# An antibody against a Flavobacterium heavy-metal-associated domain

The binder covers one face of a helix, the neighbouring strands and the adjoining loops of a heavy-metal-associated domain-containing protein from Flavobacterium. This surface mixes hydrophobic side chains, charged groups and exposed backbone. All structures and effects on binding here are computed predictions, presumably reasonable guesses but not measurements.

Target sequence: MIEIFRTNISKTTDARNMVLSLMSLYPTGKITFDLEDCDKVLRVETLRLKPDAIISLMQASGFACEILS

Starting antibody Fv: VH: QVQLQESGPGLVKPSETLSLTCTVSGGFSLSSRYTLGWIRQPPGKGLEWIGSISALGSTAYNPSLKSRVTISVDTSKNQFSLKMNSMTAADTAVYYCARFQYYVTDSSRLYVDPHIEYWGQGTLVTVSS VL: QSALTQPPSVSGAPGQRVAISCTGSSANIGESNFVHWYQQLPRTAPKLLIYGNNKRASGVPDRFSGSQSGTSASLVITGLQPEDEADYFCQSNDFSTDSGVFGTGTKVTVL

Here is the predicted structure of the unmutated complex.
Amino acid sequence: MIEIFRTNISKTTDARNMVLSLMSLYPTGKITFDLEDCDKVLRVETLRLKPDAIISLMQASGFACEILS
Amino acid sequence: QVQLQESGPGLVKPSETLSLTCTVSGGFSLSSRYTLGWIRQPPGKGLEWIGSISALGSTAYNPSLKSRVTISVDTSKNQFSLKMNSMTAADTAVYYCARFQYYVTDSSRLYVDPHIEYWGQGTLVTVSS
Amino acid sequence: QSALTQPPSVSGAPGQRVAISCTGSSANIGESNFVHWYQQLPRTAPKLLIYGNNKRASGVPDRFSGSQSGTSASLVITGLQPEDEADYFCQSNDFSTDSGVFGTGTKVTVL
Repeated sequence: MIEIFRTNISKTTDARNMVLSLMSLYPTGKITFDLEDCDKVLRVETLRLKPDAIISLMQASGFACEILS
Repeated sequence: QVQLQESGPGLVKPSETLSLTCTVSGGFSLSSRYTLGWIRQPPGKGLEWIGSISALGSTAYNPSLKSRVTISVDTSKNQFSLKMNSMTAADTAVYYCARFQYYVTDSSRLYVDPHIEYWGQGTLVTVSS
Repeated sequence: QSALTQPPSVSGAPGQRVAISCTGSSANIGESNFVHWYQQLPRTAPKLLIYGNNKRASGVPDRFSGSQSGTSASLVITGLQPEDEADYFCQSNDFSTDSGVFGTGTKVTVL
């Protein structure tokens, strides 16, 4: 299962900290940030993906996060 | 310096449940953000990943073992544990606890991938009647 | 699920070069799946040797190097030393099954 999110993360250090937090939800999930993309794309691929859990964790860390359609 | 120490019985009867504990020491608590896991090695054979657990309690398991395995964490004791049900002779192995580290690329396009930073000394578990 | 494939053994004389292959699939080795290597000396626990395809762990001599291309990886030991006689395991992550995967292991013998 794959989901793609628009974010407002602009700093590499924030993205690195955020991937470590997301690995706490999906310790073997495939997690990718593309900060060169205009939407600052987060891509998550895992067997039991729950988009609302990802959005909540991003928002609790102070970042915007929504499914990119 | 991080240290991992396995503890538990060295002998388990067929069909019974193995219960192992790993104690983490060396200058940080289990409340830190990291992933812990278990690996096993049958005598004279290769390594097999069993599963992992995050500091938030999220688990990932080897699909071939998932029906028999439970990994849990007790942050108040700096301990995490492995339970494996329905043990057979094929489960005789050295069991290692481990701490994972995440490799994250240095670019604006970030990939992340775990590897094993620290290994315990291992404990031999023999399944015999 | 499926192990990464390694040759069962390789050998070389002191000072020679040996290479250990690690073959996977697009599910576990690729652009975003990295290969890590562990050395297991006789009667000891494994230790990290190479991570992220080609980065040496602290204290690892530069005669050890790693690379990845396509769905395969390689560990190369140059200037082979007697103390390099050990078992070597590659490891990657299979994101289709959310699991870690080890290679079948390679015994290096120093002649």

Numbering runs sequentially along each chain, not by an antibody scheme. Binder residues are marked heavy or light, and all others belong to the target. Each trial mutates the template, meaning the best design so far, and is compared with it.

## Heavy CDR1 and the CDR3 loops

If the binder carries heavy serine 107 to proline, is its binding predicted to get stronger? No, it is predicted to weaken sharply. Both residues only graze the target's Thr12, so the contacts do not explain the loss. Proline restricts the backbone and removes an amide hydrogen, which may disturb the shape of heavy CDR3.

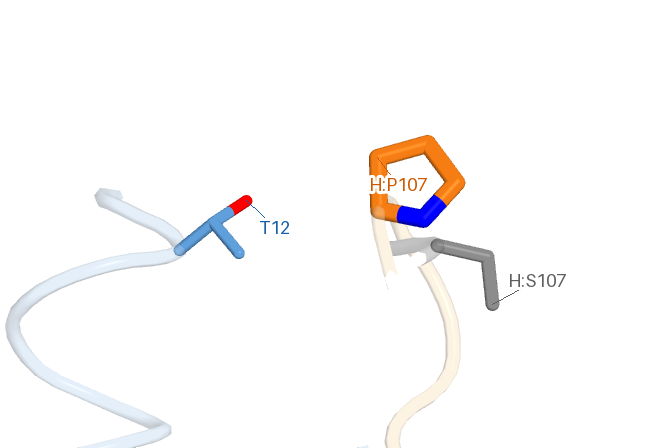
Heavy serine 107 to proline beside Thr12, with the old side chain gray, the new one orange and the target blue. The close-ups each come from a single predicted structure, whose polar contacts are dashed; the text follows the consensus of the predictions, so the two can differ.

With a budget only for improvements, does heavy tyrosine 111 to leucine plus light phenylalanine 95 to tyrosine qualify? It does not; predicted binding goes down. Heavy Leu111 still rests on Thr32, and light Tyr95 keeps the light CDR3 contacts with Thr28, Gly29 and Lys30. Light Ser32 gains packing on Lys30, but heavy Arg109 loses its salt bridge to Asp34, a plausible source of the decline.

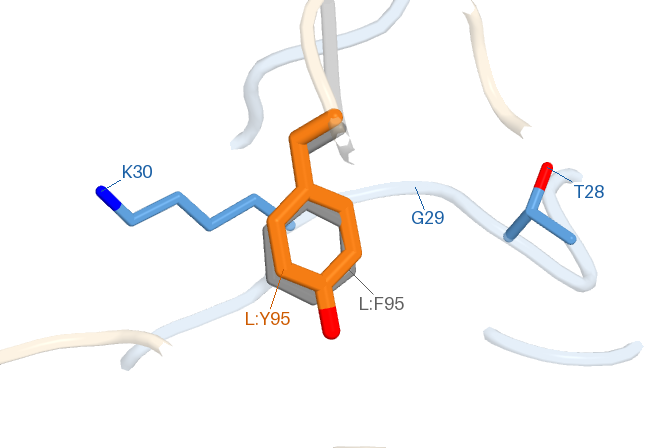
Light phenylalanine 95 to tyrosine, with the target's Thr28, Gly29 and Lys30.

Where does heavy serine 32 to asparagine plus heavy threonine 35 to glutamine land relative to the template? Far above it in the prediction, and the pair is carried forward. In CDR1, heavy Ser32 has no stable contact, whereas heavy Asn32 lies against Leu20 on the helix. Heavy Thr35 hardly reaches Pro27, whereas heavy Gln35 packs against it and hydrogen-bonds to its backbone.

Elsewhere, light Phe95 trades Gly29 for Glu45, and heavy Val112 leaves Ile31. The longer amide side chains seem to close gaps at the interface, though neither can be credited alone.

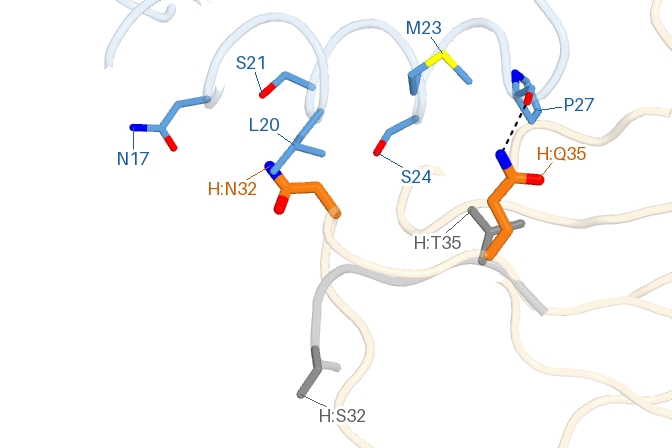
Heavy serine 32 to asparagine and heavy threonine 35 to glutamine near Leu20 and Pro27, with the old binder laid onto the new pose.

Would heavy tyrosine 111 to tryptophan with light glycine 100 to serine strengthen binding? No, predicted binding falls steeply. Heavy Trp111 keeps the contact with Thr32, while light Ser100 loses glycine's faint touch on Thr28. Heavy Val104 comes off Val19, and light Phe95 shifts from Glu45 to Gly29. The bulkier ring may displace its neighbours, but the two mutations cannot be separated here.

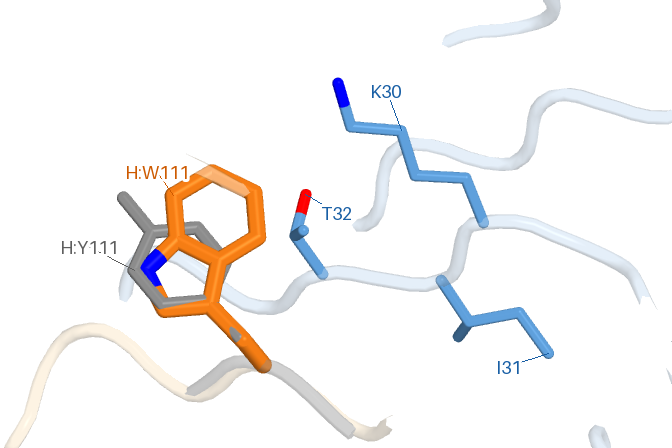
Heavy tyrosine 111 to tryptophan, with the target's Lys30, Ile31 and Thr32.

## Heavy CDR3 along the strand, and light CDR3

Does heavy serine 108 to valine earn a place among variants that improve binding? It does not; predicted binding is flat. Valine gives up serine's hydrogen bond to Glu36 but still leans on that residue and keeps the backbone-to-backbone bond with Leu35. The hydroxyl therefore looks dispensable, perhaps because the main chain does the work.

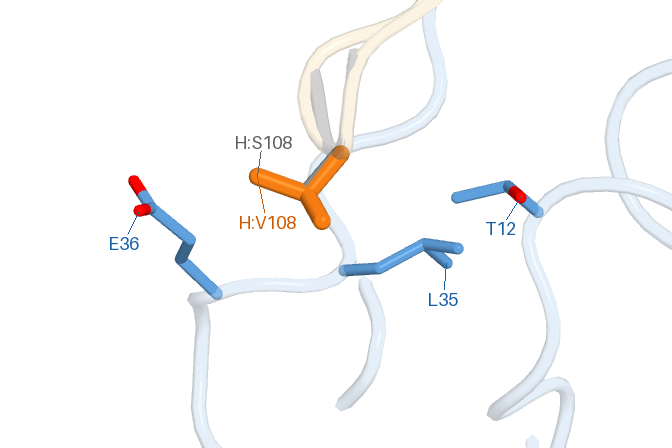
Heavy serine 108 to valine, with the target's Thr12, Leu35 and Glu36.

How does heavy arginine 109 to serine plus light serine 99 to histidine compare with the template? It is predicted to fall far below. Heavy Arg109 lies against Asp34 and forms a salt bridge with it, while the short, neutral serine merely brushes Phe33. Light position 99 skims Thr28 either way, and light Phe95 exchanges Glu45 for Thr28 and Gly29. The lost charge pair is the likelier cause, although this trial alone cannot establish that.

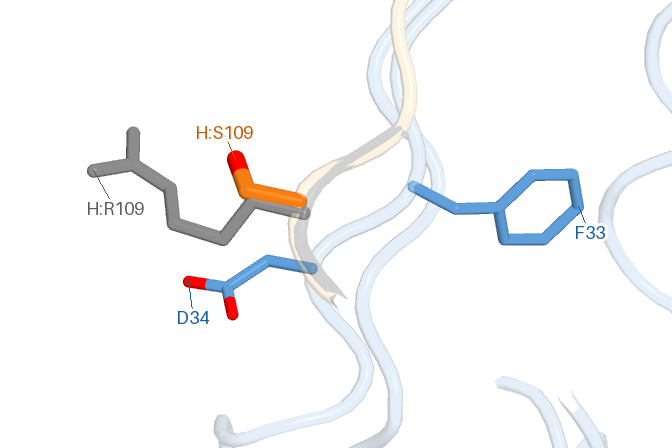
Heavy arginine 109 to serine, with the target's Phe33 and Asp34.

## Heavy CDR2 and the CDR3 aromatics

If the binder carries heavy leucine 56 to phenylalanine and heavy alanine 60 to isoleucine, should it bind more tightly? No, it is predicted to do far worse. In the template's CDR2, heavy Leu56 covers Ser24 and Leu25 at the end of the helix, and heavy Ala60 sits against Thr28. The variant cannot be placed reliably on the target, so its contacts are unknown. Both side chains grow, which makes crowding a reasonable guess.

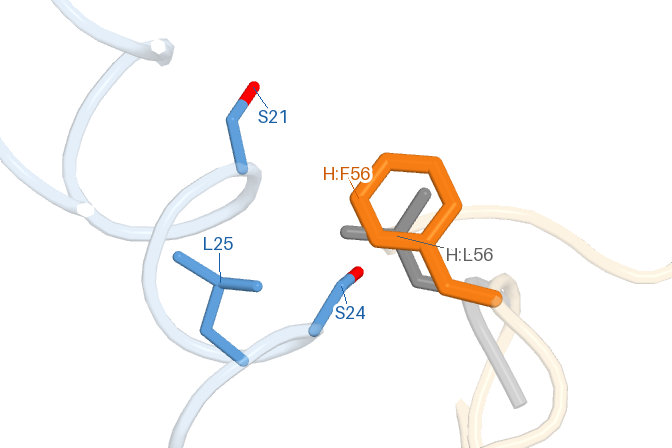
Heavy leucine 56 to phenylalanine, with the target's Ser21, Ser24 and Leu25.

If only gains are worth paying for, does heavy leucine 56 to isoleucine plus light phenylalanine 95 to leucine qualify? No; computed binding goes down. Heavy Ile56 preserves the contacts with Ser24 and Leu25. Light Leu95 holds Lys30 but no longer reaches Glu45, while light Ser32 adds packing on Lys30. A flat ring may cover these long side chains better than leucine does, though the altered branching at heavy position 56 could also contribute.

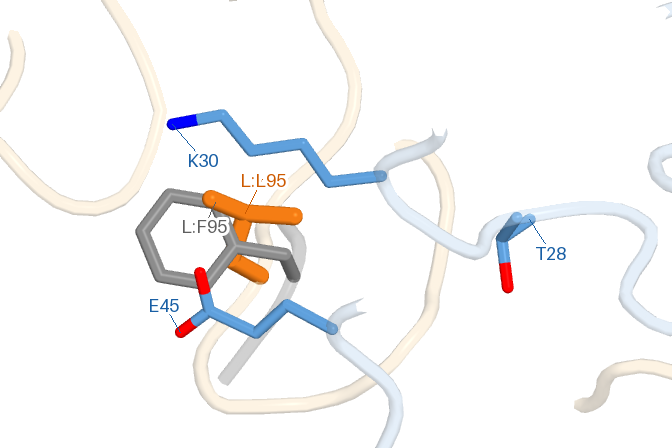
Light phenylalanine 95 to leucine, with the target's Thr28, Lys30 and Glu45.

Where does heavy tyrosine 111 to phenylalanine with light phenylalanine 95 to methionine land? Below the template, by prediction. Heavy Phe111 still meets Thr32, and light Met95 still meets Lys30 and Glu45, so the contacts offer no explanation. One mutation removes a hydroxyl and the other replaces a rigid ring with a flexible chain; either could matter.

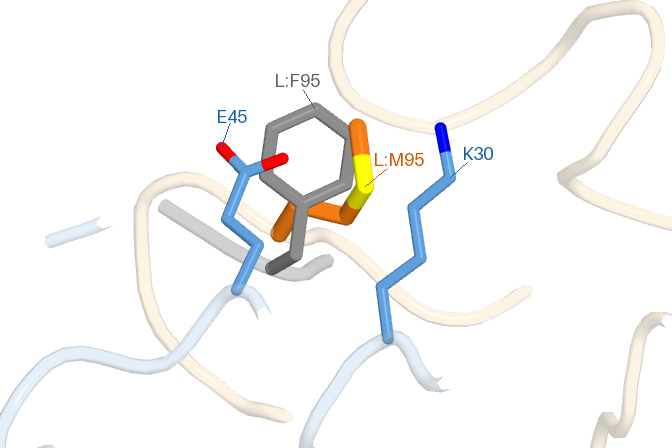
Light phenylalanine 95 to methionine, with the target's Lys30 and Glu45.

## Polar contacts of the CDR3 loops

Would light aspartate 98 to glutamine plus light serine 99 to tyrosine make binding stronger? No, it is expected to weaken instead. Light Asp98 bonds through its backbone to Thr28, hydrogen-bonds to Thr46 and the backbone of Leu47, and nestles against those last two residues. Light Gln98 holds none of these contacts, and light Tyr99, like serine, only grazes Thr28.

Packing also disappears between heavy Ser58 and Leu25, heavy Val104 and Val19, and light Phe95 and Glu45. One or both larger residues may unseat the loop, with effects that spread across the interface.

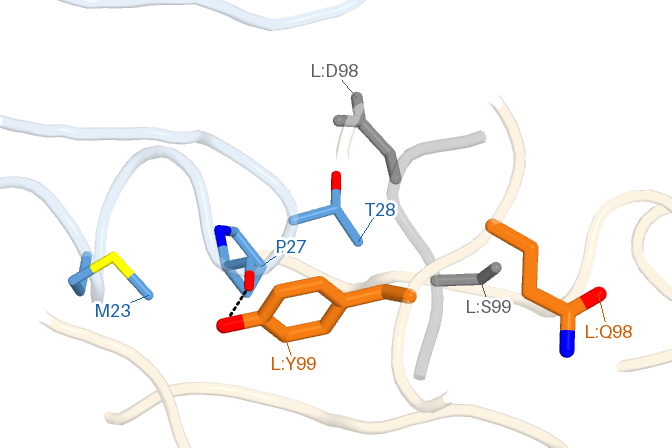
Light aspartate 98 to glutamine and light serine 99 to tyrosine near Met23, Pro27 and Thr28, with the old binder laid onto the new pose.

Does heavy arginine 109 to serine, on its own, qualify as an improvement? It does not; predicted binding drops sharply. The salt bridge and packing with Asp34 again give way to a glancing contact with Phe33, and no other contact changes. This isolates the arginine, whose reach and positive charge appear well matched to the target's aspartate.

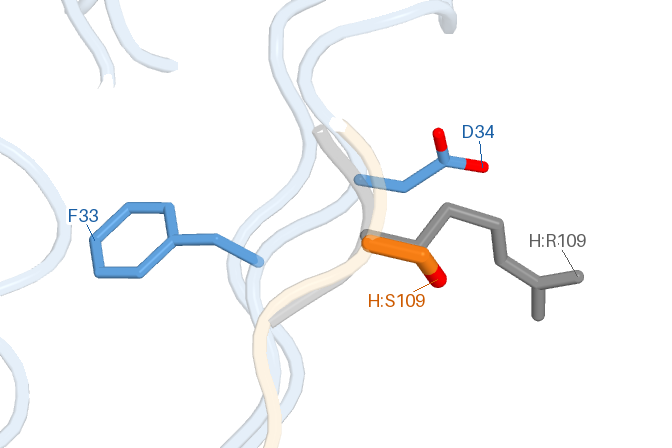
The single mutation heavy arginine 109 to serine, beside the target's Phe33 and Asp34.

Where does light aspartate 98 to serine stand against the template? On par, in the prediction. Serine loses Thr46 and the hydrogen bond to Leu47, but keeps the backbone bond to Thr28 and the packing against Leu47. Light Phe95 moves from Glu45 to Gly29. A small residue that stays seated seems sufficient here, even without a negative charge.

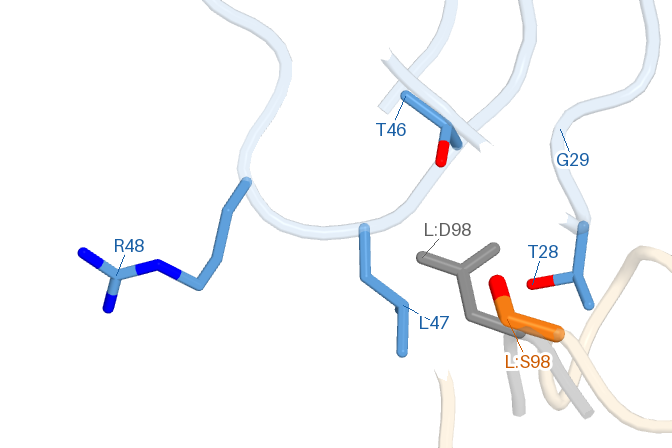
Light aspartate 98 to serine, with the target's Thr28, Thr46 and Leu47.

If the binder carries light glycine 100 to asparagine, does binding strengthen? No, modelled binding stays about the same. Both residues scarcely reach Thr28, which suggests that this position can accept a side chain without putting it to use.

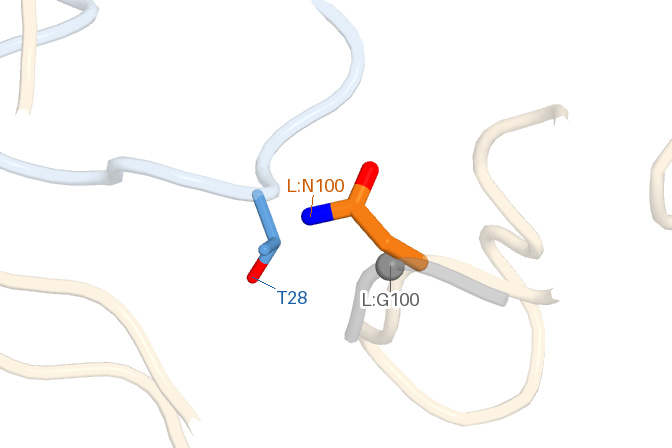
Light glycine 100 to asparagine, beside the target's Thr28.

## The helix face and the adjacent strand

On a budget reserved for better binders, does heavy valine 104 to isoleucine qualify? It does; predicted binding goes up, and this becomes the template. In CDR3, heavy Val104 contacts Arg16 and Val19, with a backbone hydrogen bond to Arg16. In this trial's structure, heavy Ile104 lacks that bond and lies against Arg16 and Leu20, while light Phe95 swaps Glu45 for Gly29. The extra carbon plausibly helps by reaching further across the hydrophobic face of the helix.

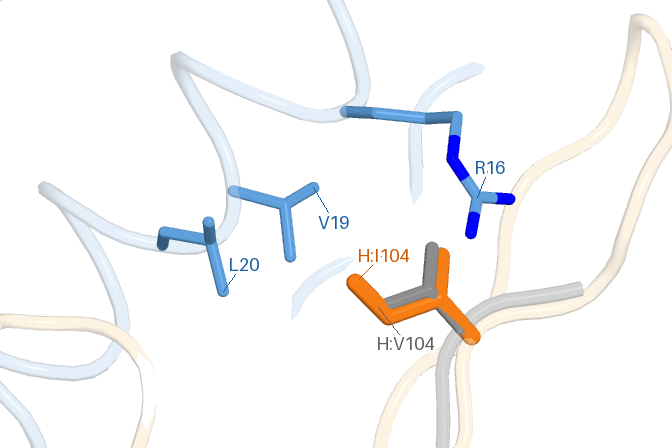
Heavy valine 104 to isoleucine, with the target's Arg16, Val19 and Leu20.

Where does heavy serine 54 to threonine land relative to the template? Level with it in the prediction, so serine stays. Threonine keeps this CDR2 position's packing on Ser24 and its hydrogen bond to the Ser24 backbone, and it adds a contact with Pro27. The shared hydroxyl may be what counts, since the added methyl brings no clear gain.

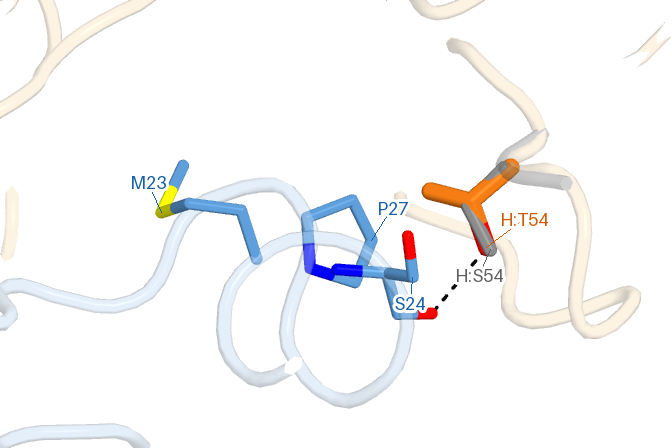
Heavy serine 54 to threonine, with the target's Met23, Ser24 and Pro27.

Would heavy leucine 110 to valine plus light serine 32 to aspartate strengthen binding? Yes, it is predicted to get stronger, and both mutations join the template. Heavy Val110 keeps Ala15, Arg16 and the backbone bond with Phe33, but its packing moves from Phe33 to Val19. In CDR1, light Ser32 hydrogen-bonds to Lys30, whereas light Asp32 bonds to and rests on the target's Thr32.

Heavy Arg109 also gains contact with Thr32, and the backbone of light Glu31 bonds to Lys30. The pair may seat both chains more closely along the strand, but neither mutation is tested alone.

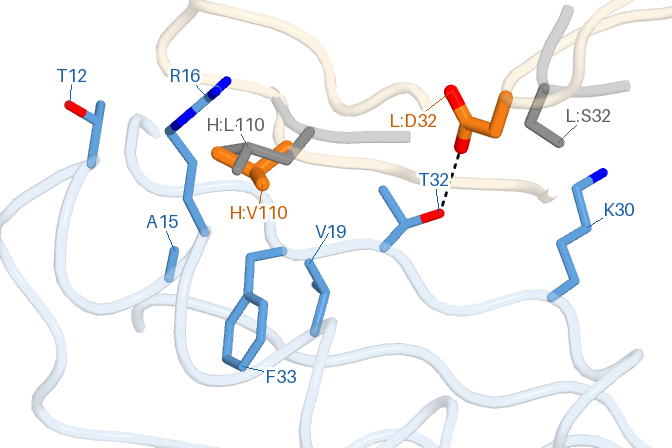
Heavy leucine 110 to valine and light serine 32 to aspartate, with the target's Ala15, Arg16, Val19, Lys30, Thr32 and Phe33.

Does heavy valine 112 to methionine make the cut as an improvement? It does not; expected binding goes down. Methionine keeps valine's contacts with Val19 and Met23 and adds Leu20. However, heavy Asn32 loses Leu20, and heavy Ile104 loses both Val19 and Leu20, which it touches in the current template. The longer side chain appears to take space that its neighbours already use well.

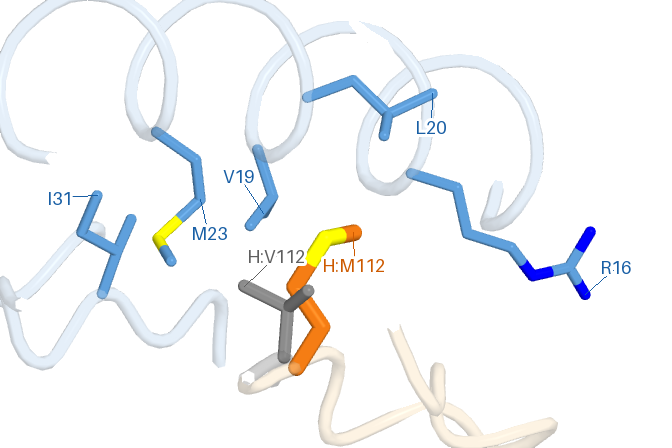
Heavy valine 112 to methionine, with the target's Val19, Leu20 and Met23.

## The whole interface

The best design carries heavy Asn32, heavy Gln35, heavy Ile104, heavy Val110 and light Asp32. It is predicted to be far better than the start, and its interface is modelled with confidence. In this structure, heavy Ile104 also makes the backbone bond to Arg16.

Final sequence: VH: QVQLQESGPGLVKPSETLSLTCTVSGGFSLSNRYQLGWIRQPPGKGLEWIGSISALGSTAYNPSLKSRVTISVDTSKNQFSLKMNSMTAADTAVYYCARFQYYITDSSRVYVDPHIEYWGQGTLVTVSS VL: QSALTQPPSVSGAPGQRVAISCTGSSANIGEDNFVHWYQQLPRTAPKLLIYGNNKRASGVPDRFSGSQSGTSASLVITGLQPEDEADYFCQSNDFSTDSGVFGTGTKVTVL

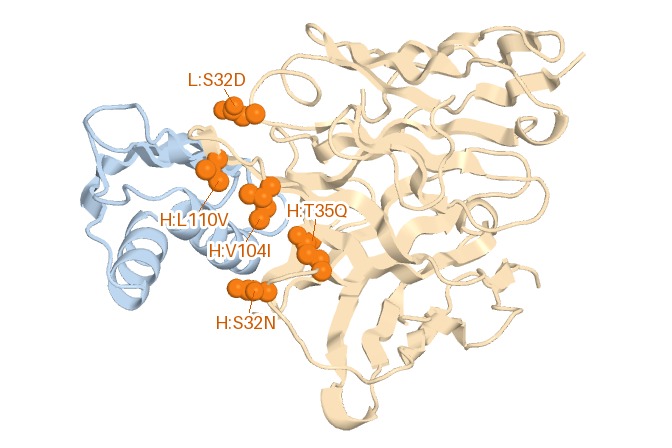
The final complex, with the target pale blue, the binder pale orange and the side chains that differ from the start as orange spheres.

On the helix, the predictions favor branched hydrophobic side chains that share Val19, Leu20 and Met23 without crowding: isoleucine at heavy 104 and valine, rather than methionine, at heavy 112. They also favor two pairs, each tested only together. Heavy Asn32 and heavy Gln35 reach Leu20 and Pro27, while heavy Val110 and light Asp32 meet the helix and Thr32.

Along the strand, the clearest predicted need is the long, positive heavy Arg109 opposite Asp34, flanked by backbone bonds from heavy positions 108 and 110. Near Thr28 and Leu47, a short polar residue, aspartate or serine, suits light 98. Heavy Tyr111 and light Phe95 are prudent to keep, since every variant replacing either fares worse, though always with a second mutation present.

The predictions disfavor proline at heavy 107, serine at heavy 109, and added bulk at heavy 56 and 60 together or at light 98 and 99 together. Overall, they favor extra reach where it fills a gap and leaves neighbouring side chains room to pack.